# Fitting a minibinder to an aromatic patch on an alphaproteobacterial toxin

The site on this toxin from Alphaproteobacteria posed a problem of mixed chemistry. Tryptophan and tyrosine rings offered nonpolar surface to cover, but they lay among charged and polar side chains, which are costly to bury without a partner.

Target sequence: MAEFRLRPEADDDLASIWRWTLDRWSRNQADDYHDTLTAAMALLAEEPHRGQSAADIDEGLMRRTCNAHVIFYRLANHGIDVVRVLHAKMNWATHLKDDE

Starting binder, 77 residues: GPSNMSPEELFRAAEEAGRKAEKVMREKGKSLEPVERLRRILREAYGKEEIDEEAHMLMIMALVFYRKLLAEARAAR

Modelled complex:
């Protein structure tokens, strides 16, 4: 079974998105959006080609837009490693150049 | 996708999705509070003199949540 695994920074990103959404809307909407993001990650684990190369940022990095956010991931033997989840209007390069 | 839409495109799409969700939810006797809250946030974000990143993100999320509300309302019996 192909799986996604969250790197620590991606886990922190999801928690921050959940908090941001909760502060603006409701618990149900925050939970629902979190589930939407993780469902997209599960799909990417099964079909990694659904994303696009982000090699312009870092070699081997992949990305897939999910609504207001971009899922950054790498292929792995288990499926994918989710590296970061950053909002679509952010300067991604400054957030992705650091060592994973 | 929503992240590639201009603020004007987002506003029009979100307002249309909101009208559809409101209609279905009213027909099924569901609370309209979620629709009303999203509409307020959407209109406040679009009403800014300059639409910054935060406002743009709020508009994207309003569209996302309206579409979800509409889909859920259509599936309910």
């Amino acid at each position: 079974m192909a799986e996604f695994r969250l790197r620590p920074e991606a886990d922190d990103d999801l928690a921050s998105i959940w908090r941001w959404t909760l502060d603006r809307w409701s618990r149900n909407q925050a939970d629902d959006y979190h589930d939407t993001l993780t469902a997209a990650m599960a799909l990417l684990a099964e079909e990694p080609h659904r994303g696009q190369s982000a090699a312009d940022i870092d070699e081997g990095l992949m990305r897939r837009t999910c609504n207001a956010h971009v899922i950054f991931y790498r292929l792995a033997n288990h499926g994918i490693d989710v590296v970061r989840v950053l909002h679509a209007k952010m300067n991604w390069a400054t957030h992705l150049k650091d060592d994973e | 996708g929503p992240s590639n839409m201009s603020p004007e495109e987002l506003f029009r799409a979100a307002e249309e999705a909101g009208r559809k969700a409101e209609k279905v939810m009213r027909e099924k006797g569901k609370s309209l509070e979620p629709v009303e809250r999203l509409r307020r946030i959407l209109r406040e974000a679009y009403g800014k003199e300059e639409i910054d990143e935060e406002a743009h993100m709020l508009m994207i999320m309003a569209l996302v949540f309206y579409r979800k509300l509409l889909a859920e309302a259509r599936a309910a019996r």

All structures and changes in binding described here were computed, and none was measured at the bench.

The target's aromatic patch comprised Trp20, Trp25 and Tyr33, bordered by Arg24, Gln29, Asp32, Asn67, Ala68, His87 and Lys89. The starting binder laid its third helix across this surface, while its second helix met target Trp25. Each candidate was built on the current lead, initially the starting design, and compared with it.

## p.Ala62Val and p.Lys68Glu

The verdict on p.Ala62Val with p.Lys68Glu was reduced predicted binding. The candidate had no reliable pose and was dropped. Binder Ala62 had only grazed target Trp25, whereas binder Lys68 had formed a salt bridge with target Asp32. Glutamate would put like charges together there, a plausible cause, although the bulkier valine could also have contributed.

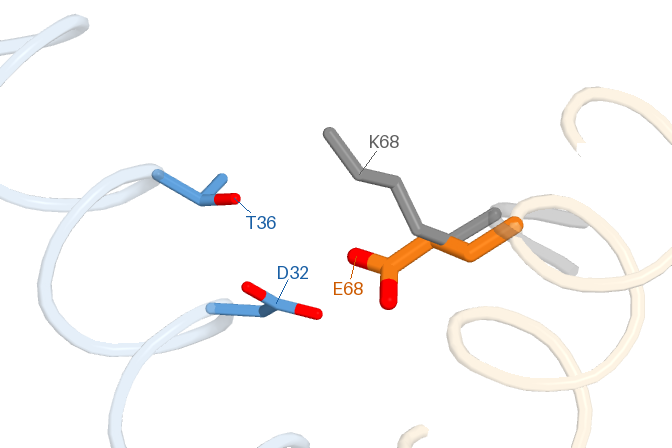
Binder p.Lys68Glu near target Asp32 and Thr36, with the old side chain gray, the new one orange and target residues blue. Here and below, any dashes link polar atoms that lie close in one sampled model; the discussion ignores those that don't recur across predictions.

## p.Ile41Val and p.Leu58Glu

The predicted consequence of p.Ile41Val and p.Leu58Glu was strengthened binding. On the binder's second helix, Val41 kept isoleucine's contact with target Trp25. On the third, Glu58 gave up leucine's contact with that ring, still lay against target Trp20 and Arg24, and added a salt bridge to the arginine. Charge pairing probably suited this edge of the patch, though the mutations were not separated. This became the current lead.

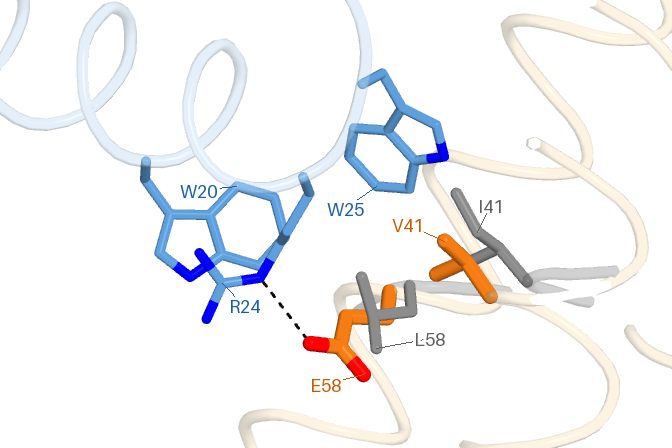
Binder p.Leu58Glu and p.Ile41Val with target Trp20, Arg24 and Trp25.

## p.Glu53Asp, p.Met57Lys, p.Met61Leu and p.Phe65Thr

The variant with p.Glu53Asp, p.Met57Lys, p.Met61Leu and p.Phe65Thr was predicted to bind far more weakly than the current lead. No dependable complex emerged. These third-helix positions had spanned the site, from binder Glu53 at target Lys89 to binder Phe65 at target Trp25 and Tyr33. Burying a lysine or losing the phenyl ring could each have been costly, but blame could not be assigned.

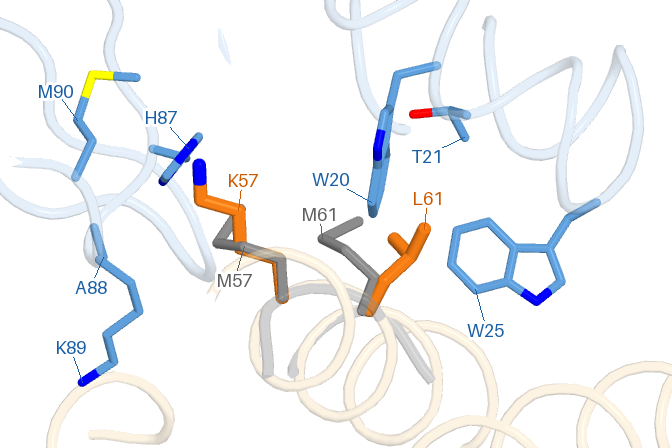
Binder p.Met57Lys and p.Met61Leu, laid onto the earlier design's pose, near target Trp20, Trp25 and His87.

## p.Glu53Tyr and p.Met61Ile

In a word, the prediction for p.Glu53Tyr with p.Met61Ile was worse. Binder Tyr53 kept glutamate's contacts with target His87 and Lys89, while Ile61 retained target Trp25, Tyr33 and Ala68 but lost Trp20. The binder shifted, reaching target Trp92 with Pro7 but losing the packing of its Arg37 and Leu38 on target Trp25, and its Ser3 hydrogen bond to target Lys89. The pair apparently seated poorly in this background.

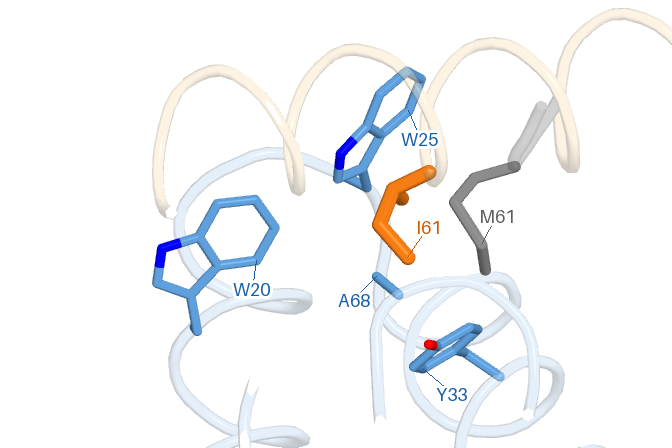
Binder p.Met61Ile among target Trp20, Trp25, Tyr33 and Ala68.

## p.Arg37Met and p.Ile60Phe

The computed effect of p.Arg37Met and p.Ile60Phe was unfavorable for binding. Binder Met37 still lay against target Trp25 but could not reproduce arginine's hydrogen bond to that residue's backbone. Binder Phe60 added target Asn67 to the existing Ala68 contact, and binder Val64 reached target Tyr33. The extra packing may not have repaid the lost polar interaction.

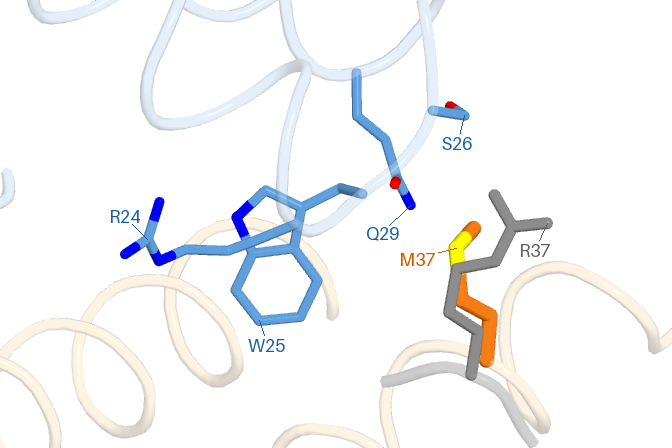
Binder p.Arg37Met near target Arg24, Trp25 and Ser26.

## p.Arg37Ile, p.Val41Phe, p.Glu53Leu and p.Glu58Leu

For p.Arg37Ile, p.Val41Phe, p.Glu53Leu and p.Glu58Leu, the verdict was greatly reduced predicted binding. The binder could not be placed with confidence. The mutations removed the side chains that had hydrogen-bonded to the target's Trp25 backbone and paired with its Arg24, put a large ring beside its Trp25, and took an acid away from its Lys89. Together they probably left the site's polar rim poorly matched.

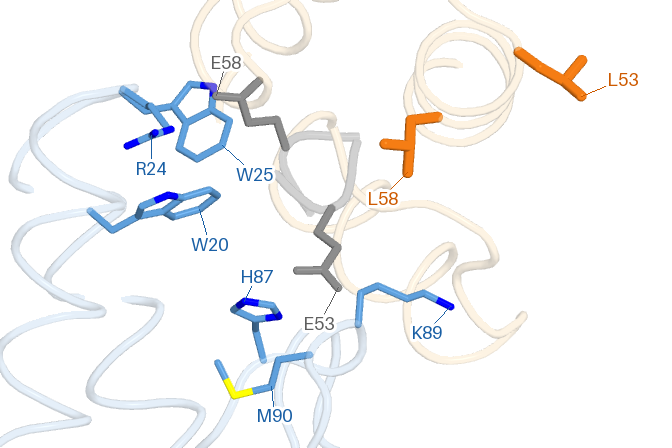
Binder p.Glu53Leu and p.Glu58Leu, laid onto the earlier design's pose, near target Trp20, Arg24, His87 and Lys89.

## p.Glu58Leu and p.Phe65Leu

Combining p.Glu58Leu with p.Phe65Leu sharply weakened predicted binding. The pose was again unresolved. Binder Glu58 had paired with target Arg24, and Phe65 had covered target Thr21, Trp25, Gln29 and Tyr33. The starting design had found a pose with Leu58, so losing the ring, perhaps compounded by losing the charge, was the likelier explanation.

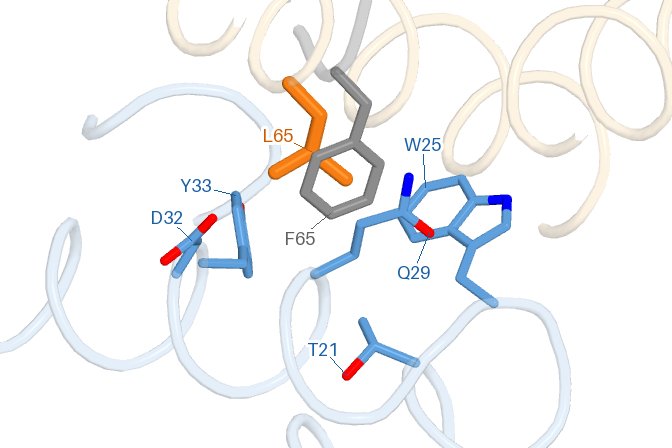
Binder p.Phe65Leu near target Thr21, Trp25, Gln29 and Tyr33.

## p.Leu38Ile, p.Glu53Tyr, p.Met57Ala and p.Met61Ile

Set against the current lead, the variant carrying p.Leu38Ile, p.Glu53Tyr, p.Met57Ala and p.Met61Ile was a stronger predicted binder. Binder Ile38 kept target Trp25, and Tyr53 extended from target His87 and Lys89 to Met90. Binder Ala57 touched only target Trp20, giving up methionine's contacts with Ala68, His69 and His87, while binder Ile61 held target Trp20, Trp25, Tyr33 and Ala68.

Tyr53 and Ile61 had fared worse as a pair on the same lead, so the mutations at binder positions 38 and 57, separately or together, made the difference. Alanine may have let the helix settle enough for isoleucine to reach target Trp20. All four were carried forward.

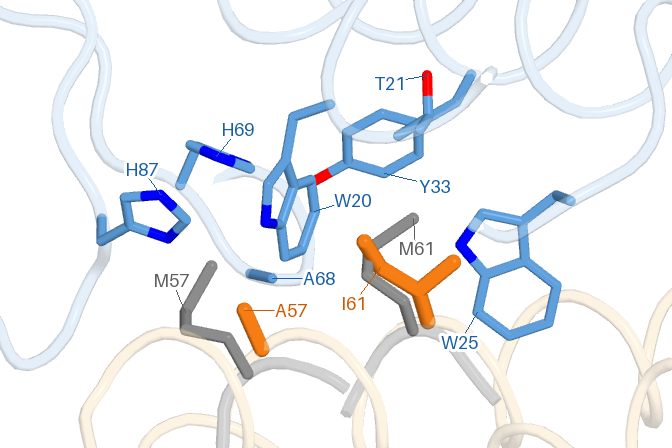
Binder p.Met61Ile and p.Met57Ala with target Trp20, Trp25, Tyr33, Ala68 and His87.

## p.Lys30Met and p.Ala62Ser

The modelled result of p.Lys30Met with p.Ala62Ser could be summed up as better. Binder position 30, in a loop, made no lasting target contact before or after, and Ser62 only brushed target Trp25, as alanine had. Elsewhere, binder Arg37 regained packing on target Trp25 and Val41 reached target Arg24. The mutated residues' own contacts did not explain the gain. Both entered the current lead.

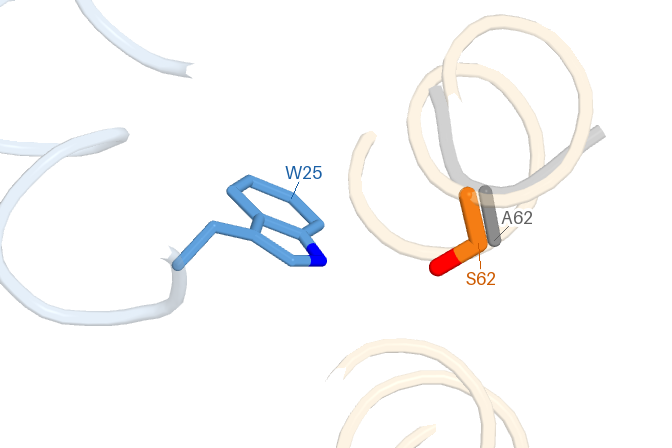
Binder p.Ala62Ser beside target Trp25.

## p.Val41Ala and p.Ala57Leu

The effect of p.Val41Ala with p.Ala57Leu was strongly unfavorable for predicted binding. Binder Ala41 lost valine's contact with target Arg24 and scarcely reached Trp25. Binder Leu57 added target Ala68 and His87 to Trp20, resembling the earlier methionine. Lost packing on the second helix, crowding under the third, or both could have accounted for the decline.

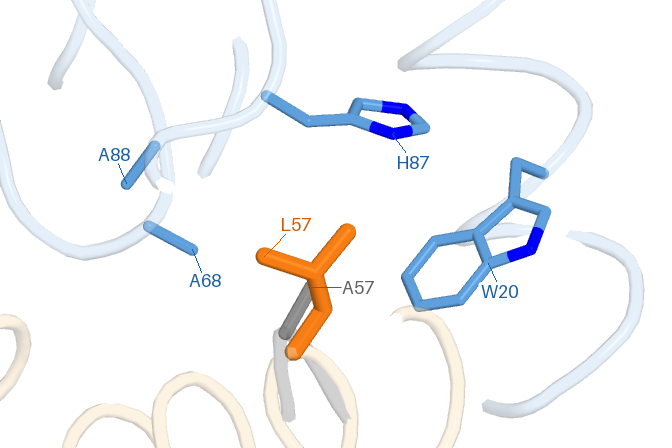
Binder p.Ala57Leu near target Trp20, Ala68 and His87.

## p.Ile38Gln and p.Phe65Thr

The verdict on p.Ile38Gln and p.Phe65Thr was much poorer predicted binding. Binder Gln38 packed against and hydrogen-bonded to target Trp25, which isoleucine had by then only skimmed. Binder Thr65, however, lost target Trp25 and Tyr33 and hardly met Gln29. The hydrogen bond from binder Glu54 to target Trp20 also disappeared. New polar contacts apparently could not make up for the uncovered rings.

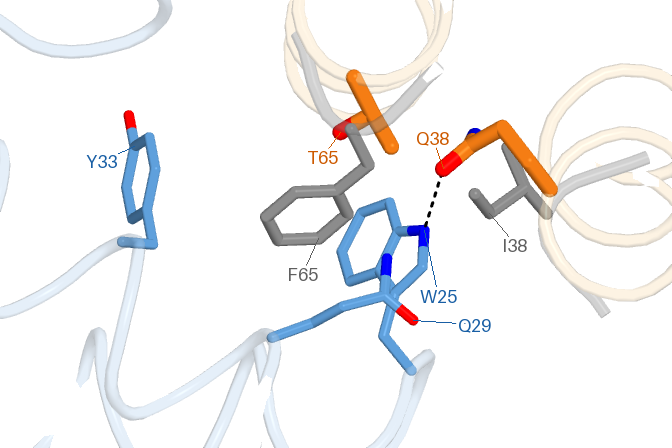
Binder p.Phe65Thr and p.Ile38Gln with target Trp25, Gln29 and Tyr33.

## p.Arg37Leu and p.Phe65Thr

The expected consequence of p.Arg37Leu with p.Phe65Thr was weakened binding. Binder Leu37 preserved arginine's packing on target Trp25, but Thr65 again left target Trp25 and Tyr33. As in the previous candidate, binder Val41 lost target Arg24 and binder Glu54 lost its hydrogen bond to target Trp20. The repetition suggested that the shared threonine disturbed seating well beyond its own position.

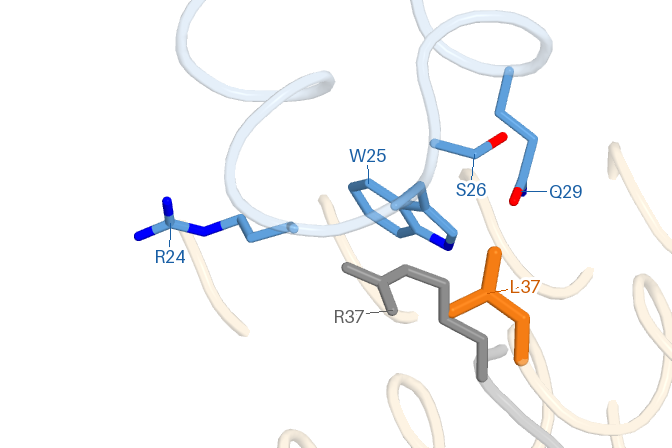
Binder p.Arg37Leu near target Arg24, Trp25 and Ser26.

## p.Ile61Trp and p.Phe65Val

The p.Ile61Trp and p.Phe65Val variant was a far weaker predicted binder than the current lead. It yielded no trustworthy pose. Binder Ile61 had nestled among target Trp20, Trp25, Tyr33 and Ala68, where an indole was probably too large. A turn along the helix, valine offered little of the surface that binder Phe65 had presented to the target's rings.

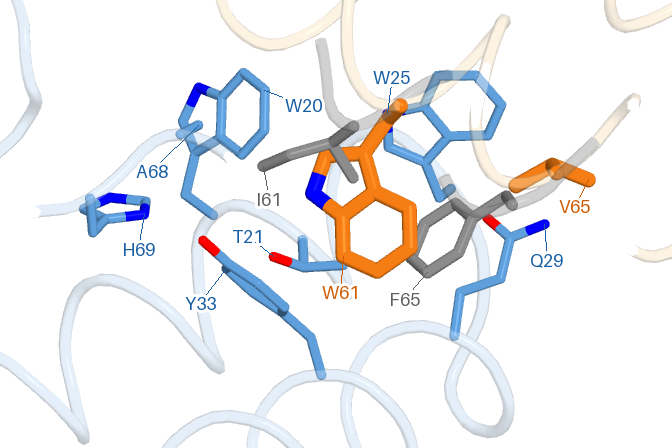
Binder p.Ile61Trp and p.Phe65Val among target Trp20, Trp25, Gln29 and Tyr33.

## p.Glu54Val and p.Phe65Gln

One word for the computed outcome of p.Glu54Val and p.Phe65Gln was worse. Binder Val54 still touched target Trp20 but lost glutamate's hydrogen bond to it and the salt bridge to target Arg24. Binder Gln65 retained target Gln29 without the neighboring rings. Binder Glu44 formed a new salt bridge with target Arg24, which seemingly did not offset these losses.

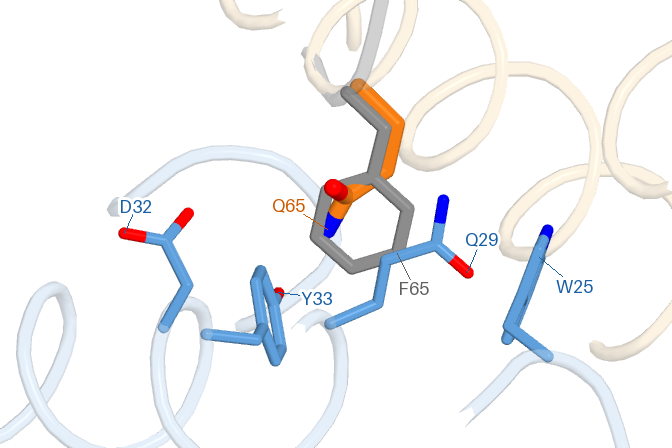
Binder p.Phe65Gln near target Trp25, Gln29 and Tyr33.

## p.Tyr53Lys and p.Ala57Asp

The modelled effect of p.Tyr53Lys and p.Ala57Asp on binding was highly unfavorable. Binder Lys53 lost target His87 and Met90, remaining only against the like-charged Lys89. Binder Asp57 kept target Trp20, reached Ala68 and hydrogen-bonded to His87, but stripping water from a carboxylate there may have cost more than that bond returned. Binder Glu72 also came close to target Asp32, another pairing of like charges.

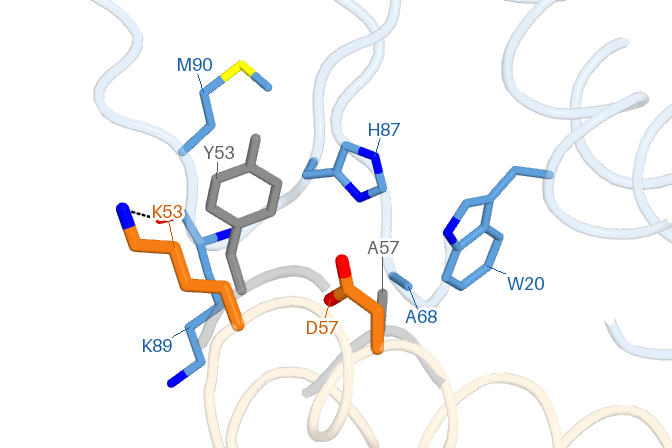
Binder p.Ala57Asp and p.Tyr53Lys with target Trp20, His87, Lys89 and Met90.

## p.Ser62Asn and p.Phe65Leu

For p.Ser62Asn with p.Phe65Leu, the verdict was lower predicted binding. Binder Asn62 turned serine's glancing contact with target Trp25 into packing and a hydrogen bond. Binder Leu65 kept target Trp25 and Gln29 but lost Tyr33. The binder's second helix gained contacts around target Ser26 and Gln29, while its Val41 left target Arg24 and its Ala57 left target Trp20, suggesting a less favorable tilt.

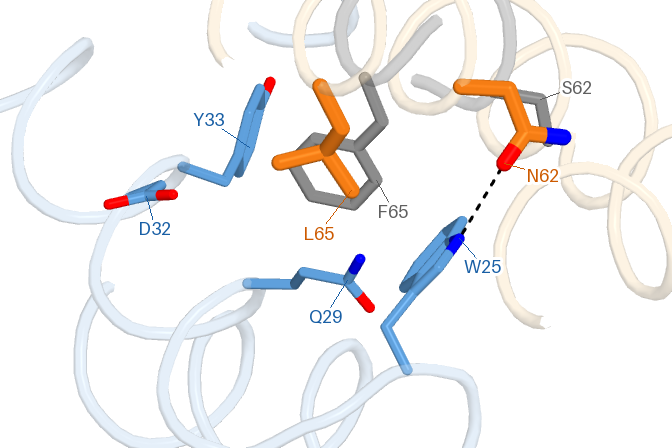
Binder p.Phe65Leu and p.Ser62Asn with target Trp25, Gln29 and Tyr33.

## p.Arg37Lys and p.Val41Tyr

Introducing p.Arg37Lys and p.Val41Tyr weakened predicted binding. Binder Lys37 preserved both the positive charge and the packing on target Trp25. Binder Tyr41 kept target Arg24 but lost Trp25, so the larger side chain perhaps fitted less well than valine. A cost from losing arginine's flat guanidinium group could not be excluded.

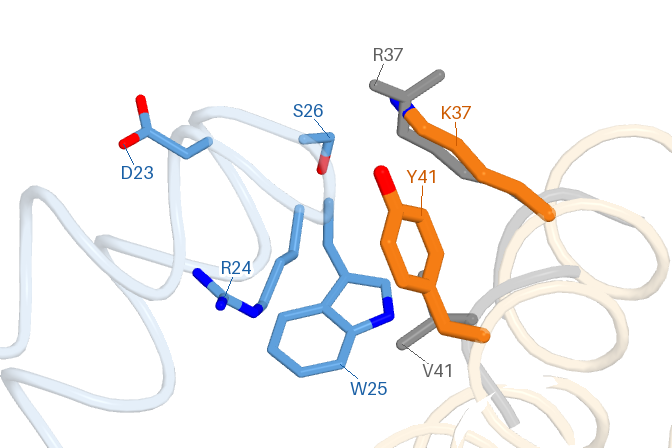
Binder p.Arg37Lys and p.Val41Tyr near target Arg24, Trp25 and Ser26.

## p.Tyr53Phe, p.Glu54Gln, p.Glu58Tyr and p.Phe65Ala

Relative to the current lead, the variant with p.Tyr53Phe, p.Glu54Gln, p.Glu58Tyr and p.Phe65Ala was predicted to be a much weaker binder. No convincing placement was found. The binder had lost both acids that paired with target Arg24, along with the ring that covered target Trp25 and Tyr33. Those losses probably obscured any effect of removing the hydroxyl from binder position 53.

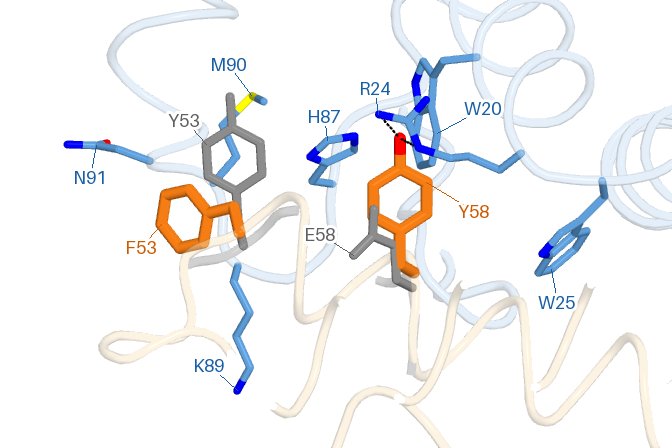
Binder p.Glu58Tyr and p.Tyr53Phe near target Trp20, Arg24, His87 and Lys89.

## p.Ile38Leu and p.Glu54Asp

Put briefly, p.Ile38Leu with p.Glu54Asp was predicted to be worse. Binder Leu38 made fuller contact with target Trp25 than isoleucine had. The shorter binder Asp54 kept glutamate's packing and hydrogen bond to target Trp20 and its salt bridge to target Arg24. The contacts did not explain the decline.

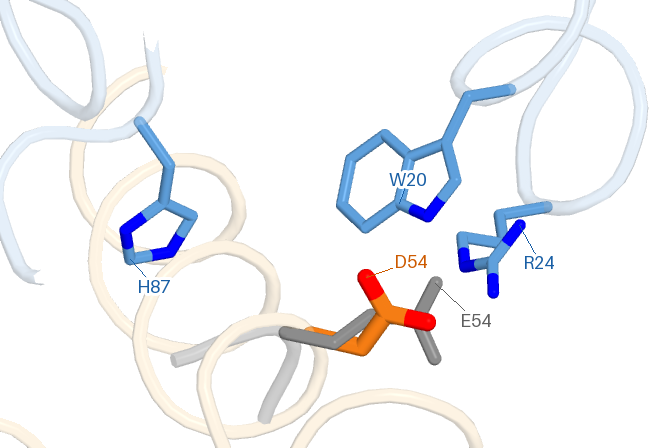
Binder p.Glu54Asp with target Trp20, Arg24 and His87.

## The resulting design

The best design was the lead established by p.Lys30Met and p.Ala62Ser, which also carried p.Leu38Ile, p.Ile41Val, p.Glu53Tyr, p.Met57Ala, p.Leu58Glu and p.Met61Ile. It was predicted to bind far better than the start, with a confidently modelled interface.

Final sequence: GPSNMSPEELFRAAEEAGRKAEKVMREKGMSLEPVERIRRVLREAYGKEEIDYEAHAEMIISLVFYRKLLAEARAAR

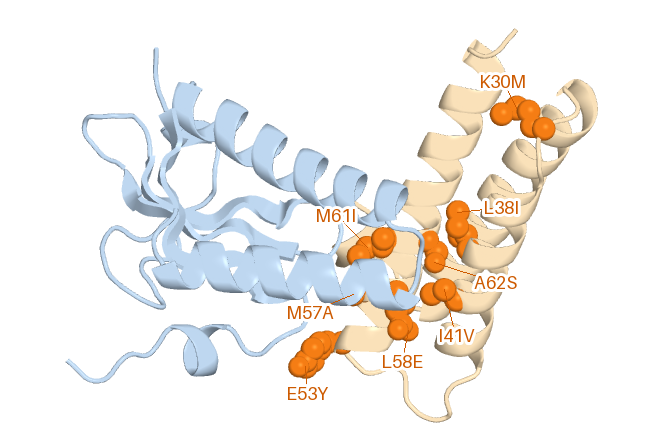
The whole final complex, with the target pale blue, the binder pale orange and side chains that differ from the start as orange spheres.

## What the predictions favored at this site

Every candidate combined mutations, so preferences at single positions remained inferences. The predictions favored a nonpolar center on the binder's third helix: Ile61 among target Trp20, Trp25, Tyr33 and Ala68, and Phe65 across target Trp25, Gln29 and Tyr33. Every candidate that replaced Phe65 fared worse. Binder Ile60 and Val64 extended this surface to target Asn67. A small Ala57 against target Trp20 accompanied improvement, whereas leucine or charged residues there appeared only in much weaker predicted binders.

Around that center, the predictions favored complementary charge: binder Glu54 and Glu58 at target Arg24, with Glu54 also hydrogen-bonding to target Trp20, and binder Lys68 at target Asp32. Binder Tyr53 covered target His87, Lys89 and Met90, though it was favored only alongside Ile38 and Ala57. Binder His56 and Ser3 also met target Lys89. On the second helix, the favored residues beside target Trp25 were Arg37 and a mid-sized, branched Val41.

The changes to avoid, on these predictions, were losing the ring at binder position 65, placing large rings at 41 or 61, removing the acids facing target Arg24, and bringing like charges to target Asp32 or Lys89. Added contacts or hydrogen bonds did not by themselves signal better predicted binding.